The surface this binder covers on its target, a uracil-DNA glycosylase-like domain-containing protein from Pezizomycotina, is built from several loops and the helix ends beside them. Small residues such as serine, glycine and alanine are common here, and small side chains tend to leave the protein backbone easier to reach. Positively charged side chains stand among them.

Target sequence: MAAAPSTSSAPESPSPRKRKRPSAGYAPPSTYAHLPLLPDAIAPNLLVLFVGLNPGIQTARTGHAYAHPSNLFWKLLFSSGVTPRPCRADEDRHMPRLYSLGLTNIVARPSRNGAELSRREMDDGVALLDEKARRWRPETMCIVGKSIWESIWRVRHQGRPVGPSFRYGWQDAEENMGVVDGEWPGARVFVASSTSGLAATLSPAEKQRIWAELGAWVKTRRAEREATVGSAGRAEGGEPS

Starting binder: MLTLEELYEKESRIYPGNKFKATFYFAKAVLKRLKSRLSEGELDAMEDDFQQLIDNGEFTYEGILEVVEYHLR

Structure prediction before any mutation:
């Protein structure tokens, strides 16, 4: 996604001052023009591309997703088996190379919270997400939270809400992303819990159970990939001397 | 039923000297109270907004009230 070039603006005031908060809704991208966009961690051959909403202010400053100790993301990756060891947030850019795991967001620009994003930004971001799936062809798009999935769902289903049949976990194949007719059935969709440590709507144990379902799949797929590479290597390694 | 201010004062008394922990459990209590008024998806979005307050270093009583006001409008 290309951001409009910004004109030179006066530097931020000498100390950040918390005046009366802006209105409880939308804040345009210019509010945070002094912060960078968060780049995707994306590559070909991903097992999972994780989809968040957008970077928070601190994430934009540091460049590292899900970094606060109260955020369960990195812990859930390990406890679920998605990663074979605990990983730190400062490894986020290396996850595609190390473990075939990617990170993206619906919207790249920072905000204080999701309430500050516009409907247009969400619509554009969902369309771009489909294009990212088509281009990079991850096996799975993991949506990090039900509310994020509801936003994607509304765009894809003409504003209709997610119905009472919703379940965390694997979604029906009709929800696959990036489908290329006759060529690629699209990335599967897995809807995981949010990774907030508050865990008031889903307990930590329930979050663990949901993420463990993804982890079981990841472990199986890694074993299958390794077996395929091993078989191909034996066959090709038997070629002529 | 306690007002939100009274609920926050209660948590502050339980965790004296630890503003973050008092605010953390206040936020959890607010989410639990609002289960009857908001859908699961709306509660999930509110919980994530509270997490963003934490991430940004703006995790305060006032910040939480602003998020609640937005989601109840």
């Amino acid at each position: 996604m290309a951001a409009a070039p910004s004109t030179s603006s006066a530097p931020e005031s000498p100390s950040p001052r918390k005046r009366k908060r802006p209105s409880a809704g939308y804040a345009p991208p210019s509010t945070y023009a002094h912060l960078p966009l968060l780049p995707d961690a994306i590559a070909p051959n991903l097992l999972v591309l994780f989809v968040g909403l957008n970077p928070g202010i601190q994430t934009a400053r540091t460049g590292h997703a899900y970094a606060h100790p109260s955020n369960l993301f990195w812990k859930l990756l390990f406890s679920s088996g998605v990663t074979p060891r605990p990983c730190r947030a400062d490894e986020d850019r290396h996850m595609p190379r190390l473990y075939s795991l990617g990170l993206t967001n619906i919207v790249a620009r920072p905000s204080r919270n999701g309430a500050e994003l516009s409907r247009r930004e969400m619509d554009d971001g969902v369309a771009l997400l489909d294009e990212k799936a088509r281009r990079w062809r991850p096996e799975t798009m993991c949506i990090v939270g039900k509310s994020i999935w509801e936003s994607i769902w509304r765009v894809r289903h003409q504003g209709r809400p997610v119905g009472p049949s919703f379940r965390y976990g694997w979604q029906d194949a009709e929800e696959n992303m990036g489908v290329v007719d006759g060529e690629w059935p699209g990335a599967r969709v897995f809807v995981a819990s949010s990774t907030s440590g508050l865990a008031a709507t889903l307990s930590p144990a329930e979050k663990q159970r949901i993420w463990a379902e993804l982890g079981a799949w990841v472990k199986t797929r890694r074993a299958e990939r390794e077996a395929t590479v091993g078989s191909a290597g034996r066959a090709e390694g038997g070629e002529p001397s | 039923m306690l007002t939100l201010e009274e609920l926050y004062e209660k948590e502050s008394r339980i965790y004296p000297g630890n503003k973050f922990k008092a605010t953390f459990y206040f936020a959890k209590a607010v989410l639990k109270r609002l289960k009857s008024r908001l859908s699961e998806g709306e509660l999930d979005a509110m919980e994530d907004d509270f997490q963003q307050l934490i991430d940004n270093g703006e995790f305060t009583y006032e910040g939480i009230l602003e998020v609640v006001e937005y989601h109840l409008r």

On the target, one part of the site runs from Leu53 to Thr59, with His68, Ser70 and Asn71 nearby. Another spans Ser111 to Ala115 and includes Arg112. A third holds Lys146 and Ser147, and a fourth runs from Ser194 to Leu202, with Lys207 close by. The binder is a 73-residue helical minibinder that meets this surface mostly through its helices 2 and 3. Structures and binding effects alike are computed from models, and no experiment has yet tested them.

Each step below starts from the current lead, the best design so far.

### Step 1: Asp55

Q: Asp55 lies near the end of the binder's helix 3. What happens with glutamate in place of Asp55?

A: The substitution is predicted to be advantageous, and the design becomes the current lead. Asp55 only grazes the target's Gln58, His68 and Asn71. Glu55 packs against His68 and hydrogen-bonds to Asn71. Glutamate keeps the negative charge but is longer, which probably helps it reach. Some neighboring contacts are lost, including one from the binder's Gln51 to the target's Ser196, so the gain is not free.

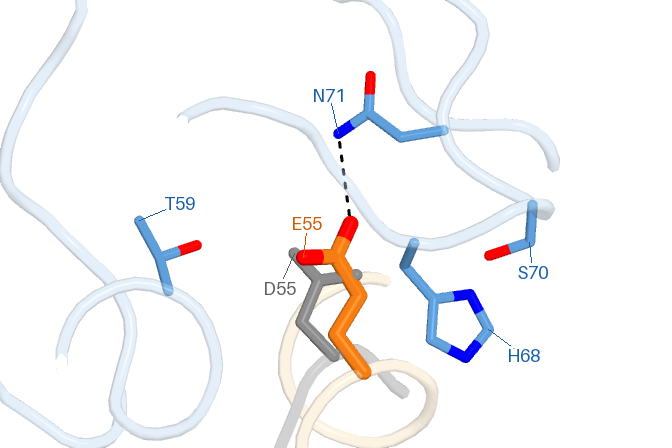
Glutamate (orange) in place of Asp55 (gray), with the target's Thr59, His68, Ser70 and Asn71 in blue. In every panel, a dashed line is a polar contact in that particular model; the discussion ignores those that don't recur across predictions.

### Step 2: Glu47

Q: Glu47 sits mid-helix 3. Can an uncharged side chain serve there, with methionine in place of Glu47?

A: This one is predicted to be damaging, so the current lead stays. Glu47 forms a salt bridge with the target's Lys207 and hydrogen-bonds to Ser196, Thr201 and the backbone of Ala199, Ala200 and Thr201. Met47 still packs on Ser196, Leu198 and Ala200, but all of those polar links are gone. A likely reason is that methionine has no charge to offer the lysine.

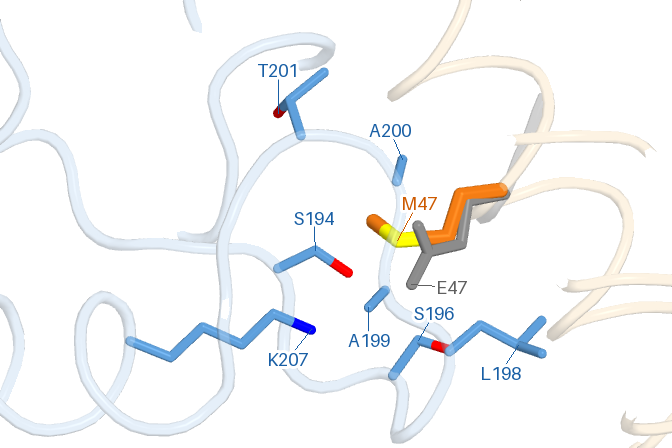
Methionine in place of Glu47, with the target's Ser194, Ser196, Leu198, Ala199, Ala200, Thr201 and Lys207.

### Step 3: Ala27, Lys28 and Gln52

Q: Three substitutions arrive together: phenylalanine in place of Ala27 and tryptophan in place of Lys28, both on helix 2, and tyrosine in place of Gln52 on helix 3. How does the set fare?

A: By the model, this design is far less likely to bind, and the current lead is kept. Yet contacts are gained: Phe27 packs on the target's Leu198, and Tyr52 packs on Gly56, Arg112 and Asn113 while hydrogen-bonding to Asn54, side chain and backbone. Trp28 still packs on Ala200 but loses Lys28's hydrogen bond to the backbone of Leu198. That loss may contribute, though it hardly explains so large a drop, and the three effects cannot be separated.

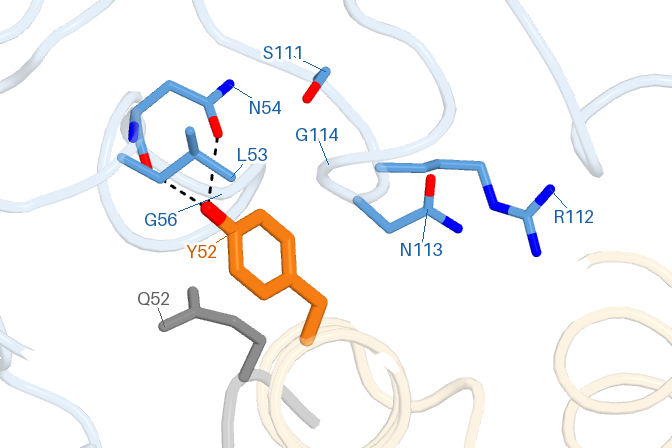
Tyrosine in place of Gln52, with the target's Leu53, Asn54, Gly56, Ser111, Arg112, Asn113 and Gly114.

### Step 4: Asp44

Q: Asp44 is on helix 3, facing the target's Lys146 and Ser147. What does tyrosine in place of Asp44 do?

A: It is predicted to be damaging, and the lead does not change. Asp44 hydrogen-bonds to the backbone of Lys146 and Ser147. Tyr44 gives that up, packing on Lys146 and Thr201 and hydrogen-bonding to Tyr168 instead. The binder's Glu40 also stops packing on Lys146. Losing a negative charge beside a lysine is a plausible cause.

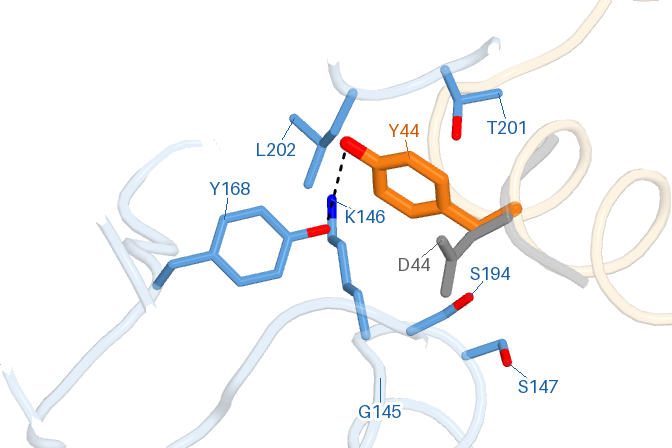
Tyrosine in place of Asp44, with the target's Gly145, Lys146, Ser147, Tyr168, Ser194, Thr201 and Leu202.

### Step 5: Tyr70

Q: Tyr70 belongs to helix 4. Does its identity matter, with arginine in place of Tyr70?

A: The substitution is predicted to be tolerated, with about the same result as the current lead, which therefore stands. Tyr70 packs on the target's Ala24 and Ala115, and Arg70 keeps only Ala115. Elsewhere, the binder's Asp49 no longer packs on Asn113. Contacts with such small alanine side chains may simply carry little weight.

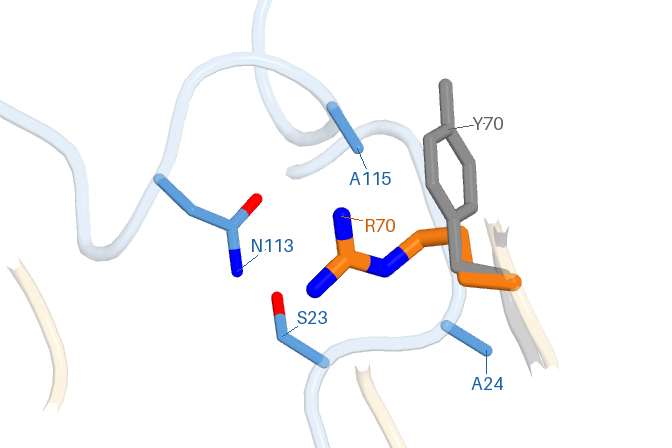
Arginine in place of Tyr70, with the target's Ser23, Ala24, Asn113 and Ala115.

### Step 6: Tyr70 again

Q: What about a smaller ring, histidine in place of Tyr70?

A: Again there is little to choose between the two designs: histidine is predicted to be tolerated, and the lead remains. His70 packs on both Ala24 and Ala115 of the target, just as Tyr70 does, which fits the unchanged result.

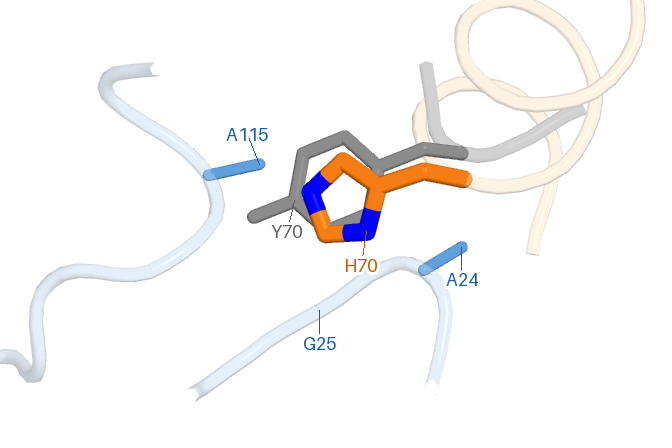
Histidine in place of Tyr70, with the target's Ala24, Gly25 and Ala115.

### Step 7: Phe50, Gln52 and Asn56

Q: Helix 3 now takes three substitutions at once: tryptophan in place of Phe50, threonine in place of Gln52 and isoleucine in place of Asn56. What is the combined effect?

A: The set is predicted to be strongly damaging, so it is not carried forward. The binder shifts on the target. Trp50 still packs on Leu198, and Thr52 gains a hydrogen bond to the backbone of Arg112 and packing on Asn113. Ile56 trades Asn56's packing on Ile57 for packing on Arg112, and the binder's Lys28 loses its hydrogen bond to the backbone of Leu198. Isoleucine's lack of a polar group may hurt, but nothing here isolates it.

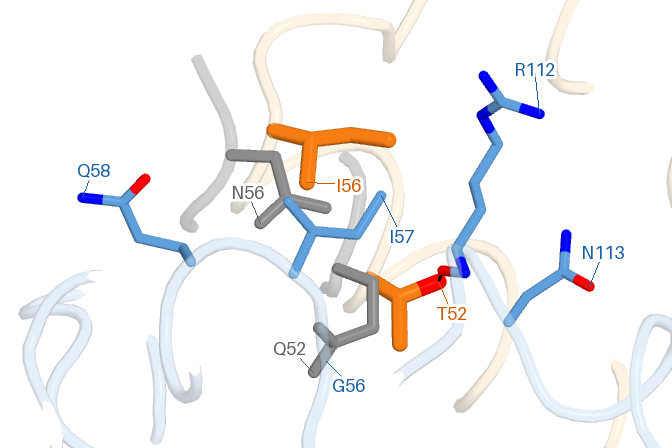
Isoleucine in place of Asn56 and threonine in place of Gln52, with the target's Gly56, Ile57, Gln58, Arg112 and Asn113.

### Step 8: Ile54

Q: Ile54 is near the end of helix 3. Can a small polar residue replace it, with serine in place of Ile54?

A: By the model, the serine version is less likely to bind, and the lead holds. Contacts explain little: both side chains merely brush the target's His68 and Ser70. The binder's Glu66 even gains a salt bridge with Arg112, while Glu40 loses its packing on Lys146. The smaller, polar serine may cost some greasy surface.

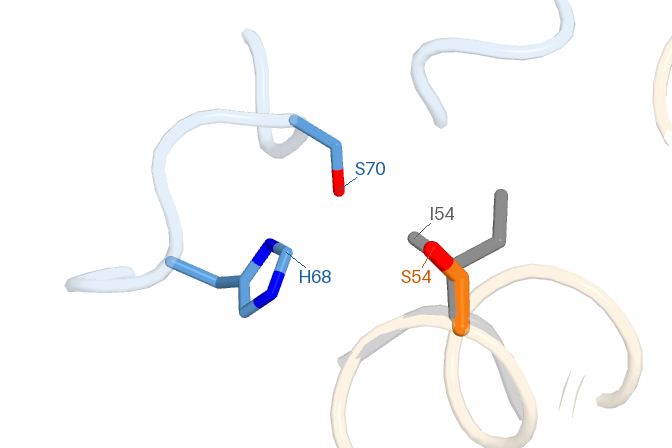
Serine in place of Ile54, the old binder laid onto the new pose, with the target's His68 and Ser70.

### Step 9: Glu42, Gln51 and Leu72

Q: Arginine in place of Glu42 and aspartate in place of Gln51, both on helix 3, come with isoleucine in place of Leu72 on helix 4. Does the trio help?

A: It is predicted to be damaging, and the current lead is unchanged. Gln51 hydrogen-bonds to the target's Ser70 and to the backbone of Gly197. Asp51 loses both, keeping its packing on Ser196 and adding a hydrogen bond there. Position 42 goes from a faint touch on Glu150 to nothing steady, and position 72 has no steady contact either way. The binder also shifts, dropping Asp48's hydrogen bond to Ser194. Aspartate's shorter reach may matter, but the trio cannot be untangled.

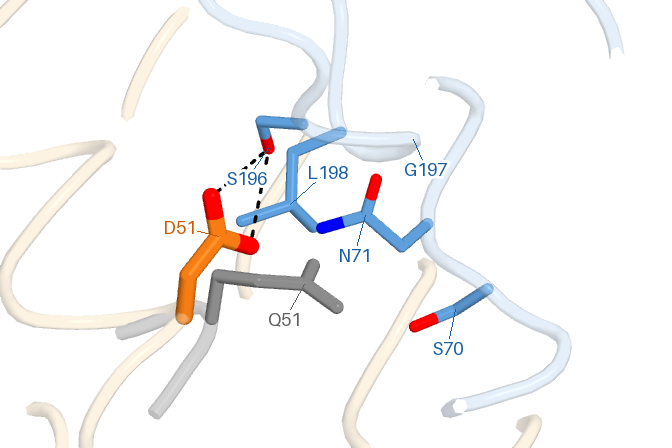
Aspartate in place of Gln51, with the target's Ser70, Asn71, Ser196, Gly197 and Leu198.

### Step 10: Gln51 alone

Q: What does serine in place of Gln51 do as a single substitution?

A: It too is predicted to be damaging, and the lead stays put. Ser51 hydrogen-bonds to the target's Ser196 but loses the packing there, along with the links to Ser70 and the backbone of Gly197. Serine is much shorter than glutamine, so reach is the probable problem. This time the effect belongs to position 51 alone.

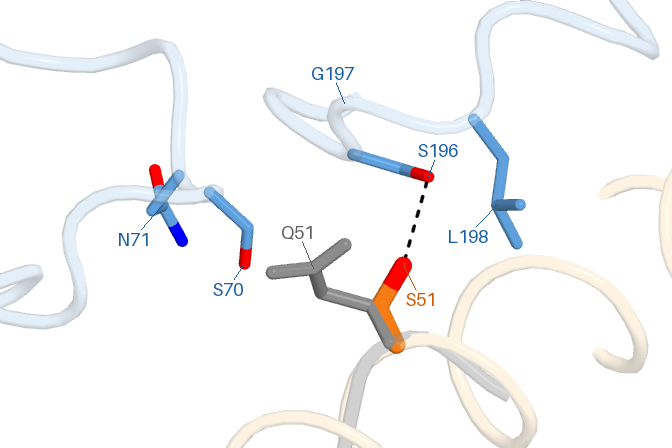
Serine in place of Gln51, with the target's Ser70, Asn71, Ser196, Gly197 and Leu198.

### Step 11: Ala27, Leu43 and Asn56

Q: Glycine in place of Ala27 on helix 2 joins two substitutions on helix 3, isoleucine in place of Leu43 and phenylalanine in place of Asn56. What follows?

A: This design is far less likely to bind, by the model, and the lead is retained. The prediction does not settle on how the binder would sit, so the new contacts cannot be read. In the lead, Ala27 and Leu43 make only faint contact with the target's Leu198 and Thr201, while Asn56 packs on Ile57. Phenylalanine's bulk at position 56 is one possible cause, untested on its own.

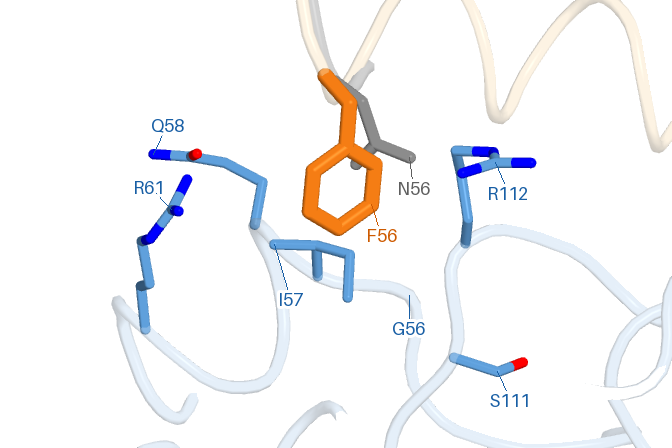
Phenylalanine in place of Asn56, laid onto the earlier design's pose, with the target's Gly56, Ile57, Gln58, Arg61, Ser111 and Arg112.

### Step 12: Gln51, Glu55 and Arg73

Q: Glutamate in place of Gln51 and phenylalanine in place of Glu55, on helix 3, come with glutamine in place of Arg73 in the tail. How do they do together?

A: They are predicted to be strongly damaging, and the lead survives. Glu51 hydrogen-bonds to the target's Asn71 and Ser196 but loses Ser70 and the backbone of Gly197. Phe55 loses the packing on His68 and the hydrogen bond to Asn71, perhaps because its side chain is nonpolar; only its backbone bonds to that of Gln58. Arg73's faint touch on Lys18 vanishes. The binder shifts as well, and no single substitution can be blamed.

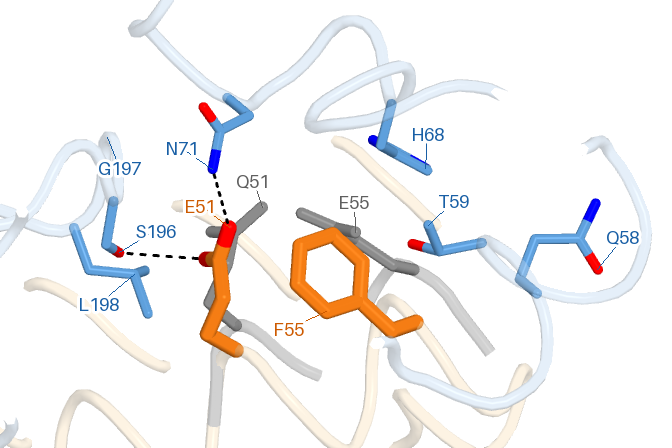
Glutamate in place of Gln51 and phenylalanine in place of Glu55, with the target's Gln58, Thr59, His68, Asn71, Ser196, Gly197 and Leu198.

### Step 13: Lys28, Gln52 and Gly63

Q: Tyrosine in place of Gln52 returns, now with arginine in place of Lys28 on helix 2 and asparagine in place of Gly63 on helix 4. Does the company matter?

A: The set is predicted to be advantageous and becomes the current lead. Arg28 keeps Lys28's hydrogen bond to the backbone of Leu198, adds one to Ala199, and packs on Leu198 and Ala200. Tyr52 makes the same contacts with Asn54, Gly56, Arg112 and Asn113 as in step 3, and Asn63 gains a hydrogen bond to Arg112. Arginine's retained positive charge may suit position 28 better than tryptophan did, but credit belongs to the set.

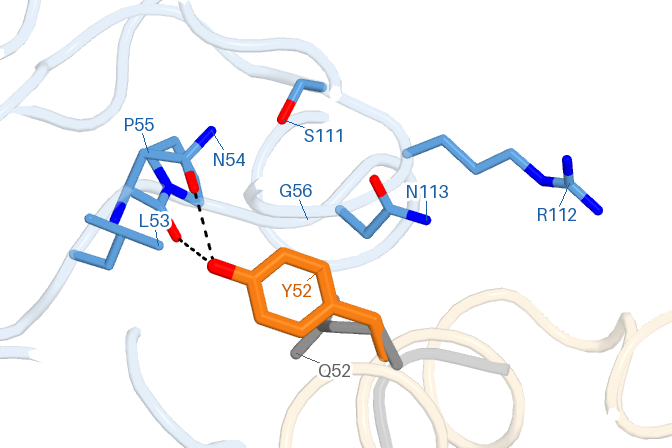
Tyrosine in place of Gln52, with the target's Leu53, Asn54, Pro55, Gly56, Ser111, Arg112 and Asn113.

### Step 14: Asp44 again

Q: Now measured against the new lead, what does leucine in place of Asp44 do?

A: It is predicted to be damaging, so Asp44 stays in the lead. Leu44 packs on the target's Lys146 and Thr201 but loses every hydrogen bond Asp44 makes to Lys146 and Ser147. Two other binder contacts also go, Asp48 to Ser194 and Asn63 to Arg112. As with tyrosine, the missing negative charge is a likely reason.

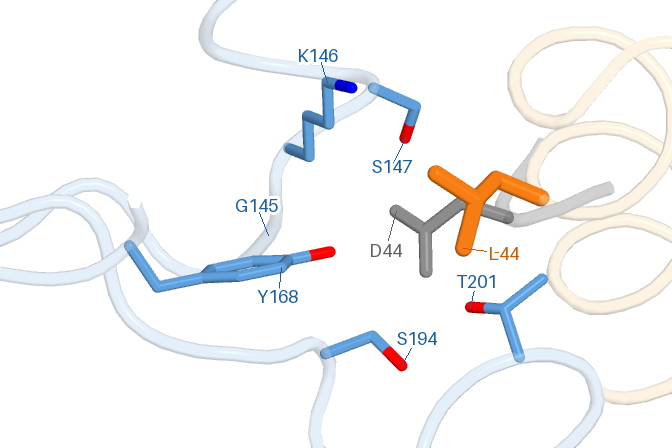
Leucine in place of Asp44, with the target's Gly145, Lys146, Ser147, Tyr168, Ser194 and Thr201.

### Step 15: Phe50

Q: Phe50 is on helix 3, near the target's Leu198. Does serine in place of Phe50 change much?

A: Hardly: the substitution is predicted to be tolerated, and the lead keeps Phe50. Ser50 only skims Leu198, where Phe50 packs. Elsewhere the binder's Lys32 packs on Ala200 and Glu40 hydrogen-bonds to Tyr168, which may offset the smaller side chain.

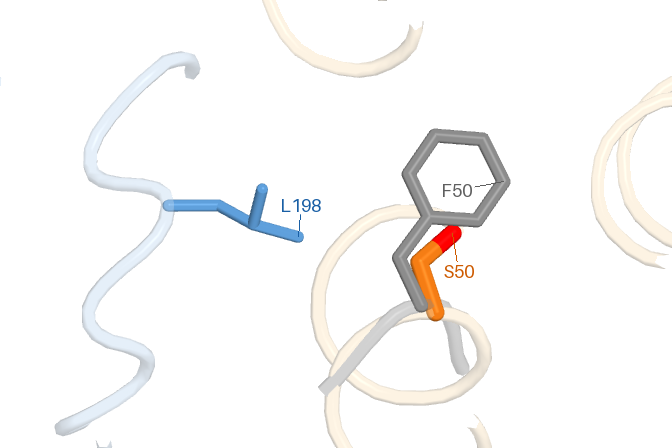
Serine in place of Phe50, with the target's Leu198.

### The best design

The overall best is the design from step 13, carrying glutamate at 55, arginine at 28, tyrosine at 52 and asparagine at 63. By the model, it is far more likely to bind than the starting design.

Final binder: MLTLEELYEKESRIYPGNKFKATFYFARAVLKRLKSRLSEGELDAMEDDFQYLIENGEFTYENILEVVEYHLR

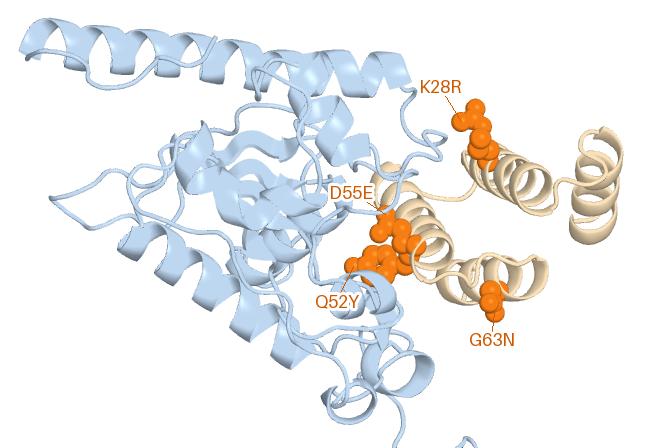
The whole final complex, target pale blue and binder pale orange, with the side chains that differ from the start as orange spheres.

### What this target wants from a binder

The predictions favor a helix 3 that is polar where it meets the target. Negative charge looks most useful at position 44, beside Lys146 and Ser147, and at position 47, near Lys207; the uncharged replacements tried there are all predicted to be damaging, even though they still pack. Position 51 favors glutamine, which reaches Ser70, Ser196 and the backbone of Gly197. Serine alone is predicted to do worse, and the acidic replacements also fared badly, though in company. At position 55, glutamate is favored over the shorter aspartate, while phenylalanine failed only as part of a set.

Arginine at 28, tyrosine at 52 and asparagine at 63 are favored as a group. Tyrosine at 52 also appears in a strongly damaging set, so it is no guarantee. Position 54 favors isoleucine over serine, for reasons the contacts leave unclear. Asparagine at 56 is best kept for now, since both nonpolar replacements came in strongly damaging sets. Positions 50 and 70 look more forgiving. The main thing to avoid, on these predictions, is giving up charged or hydrogen-bonding side chains on helix 3 for greasy packing alone.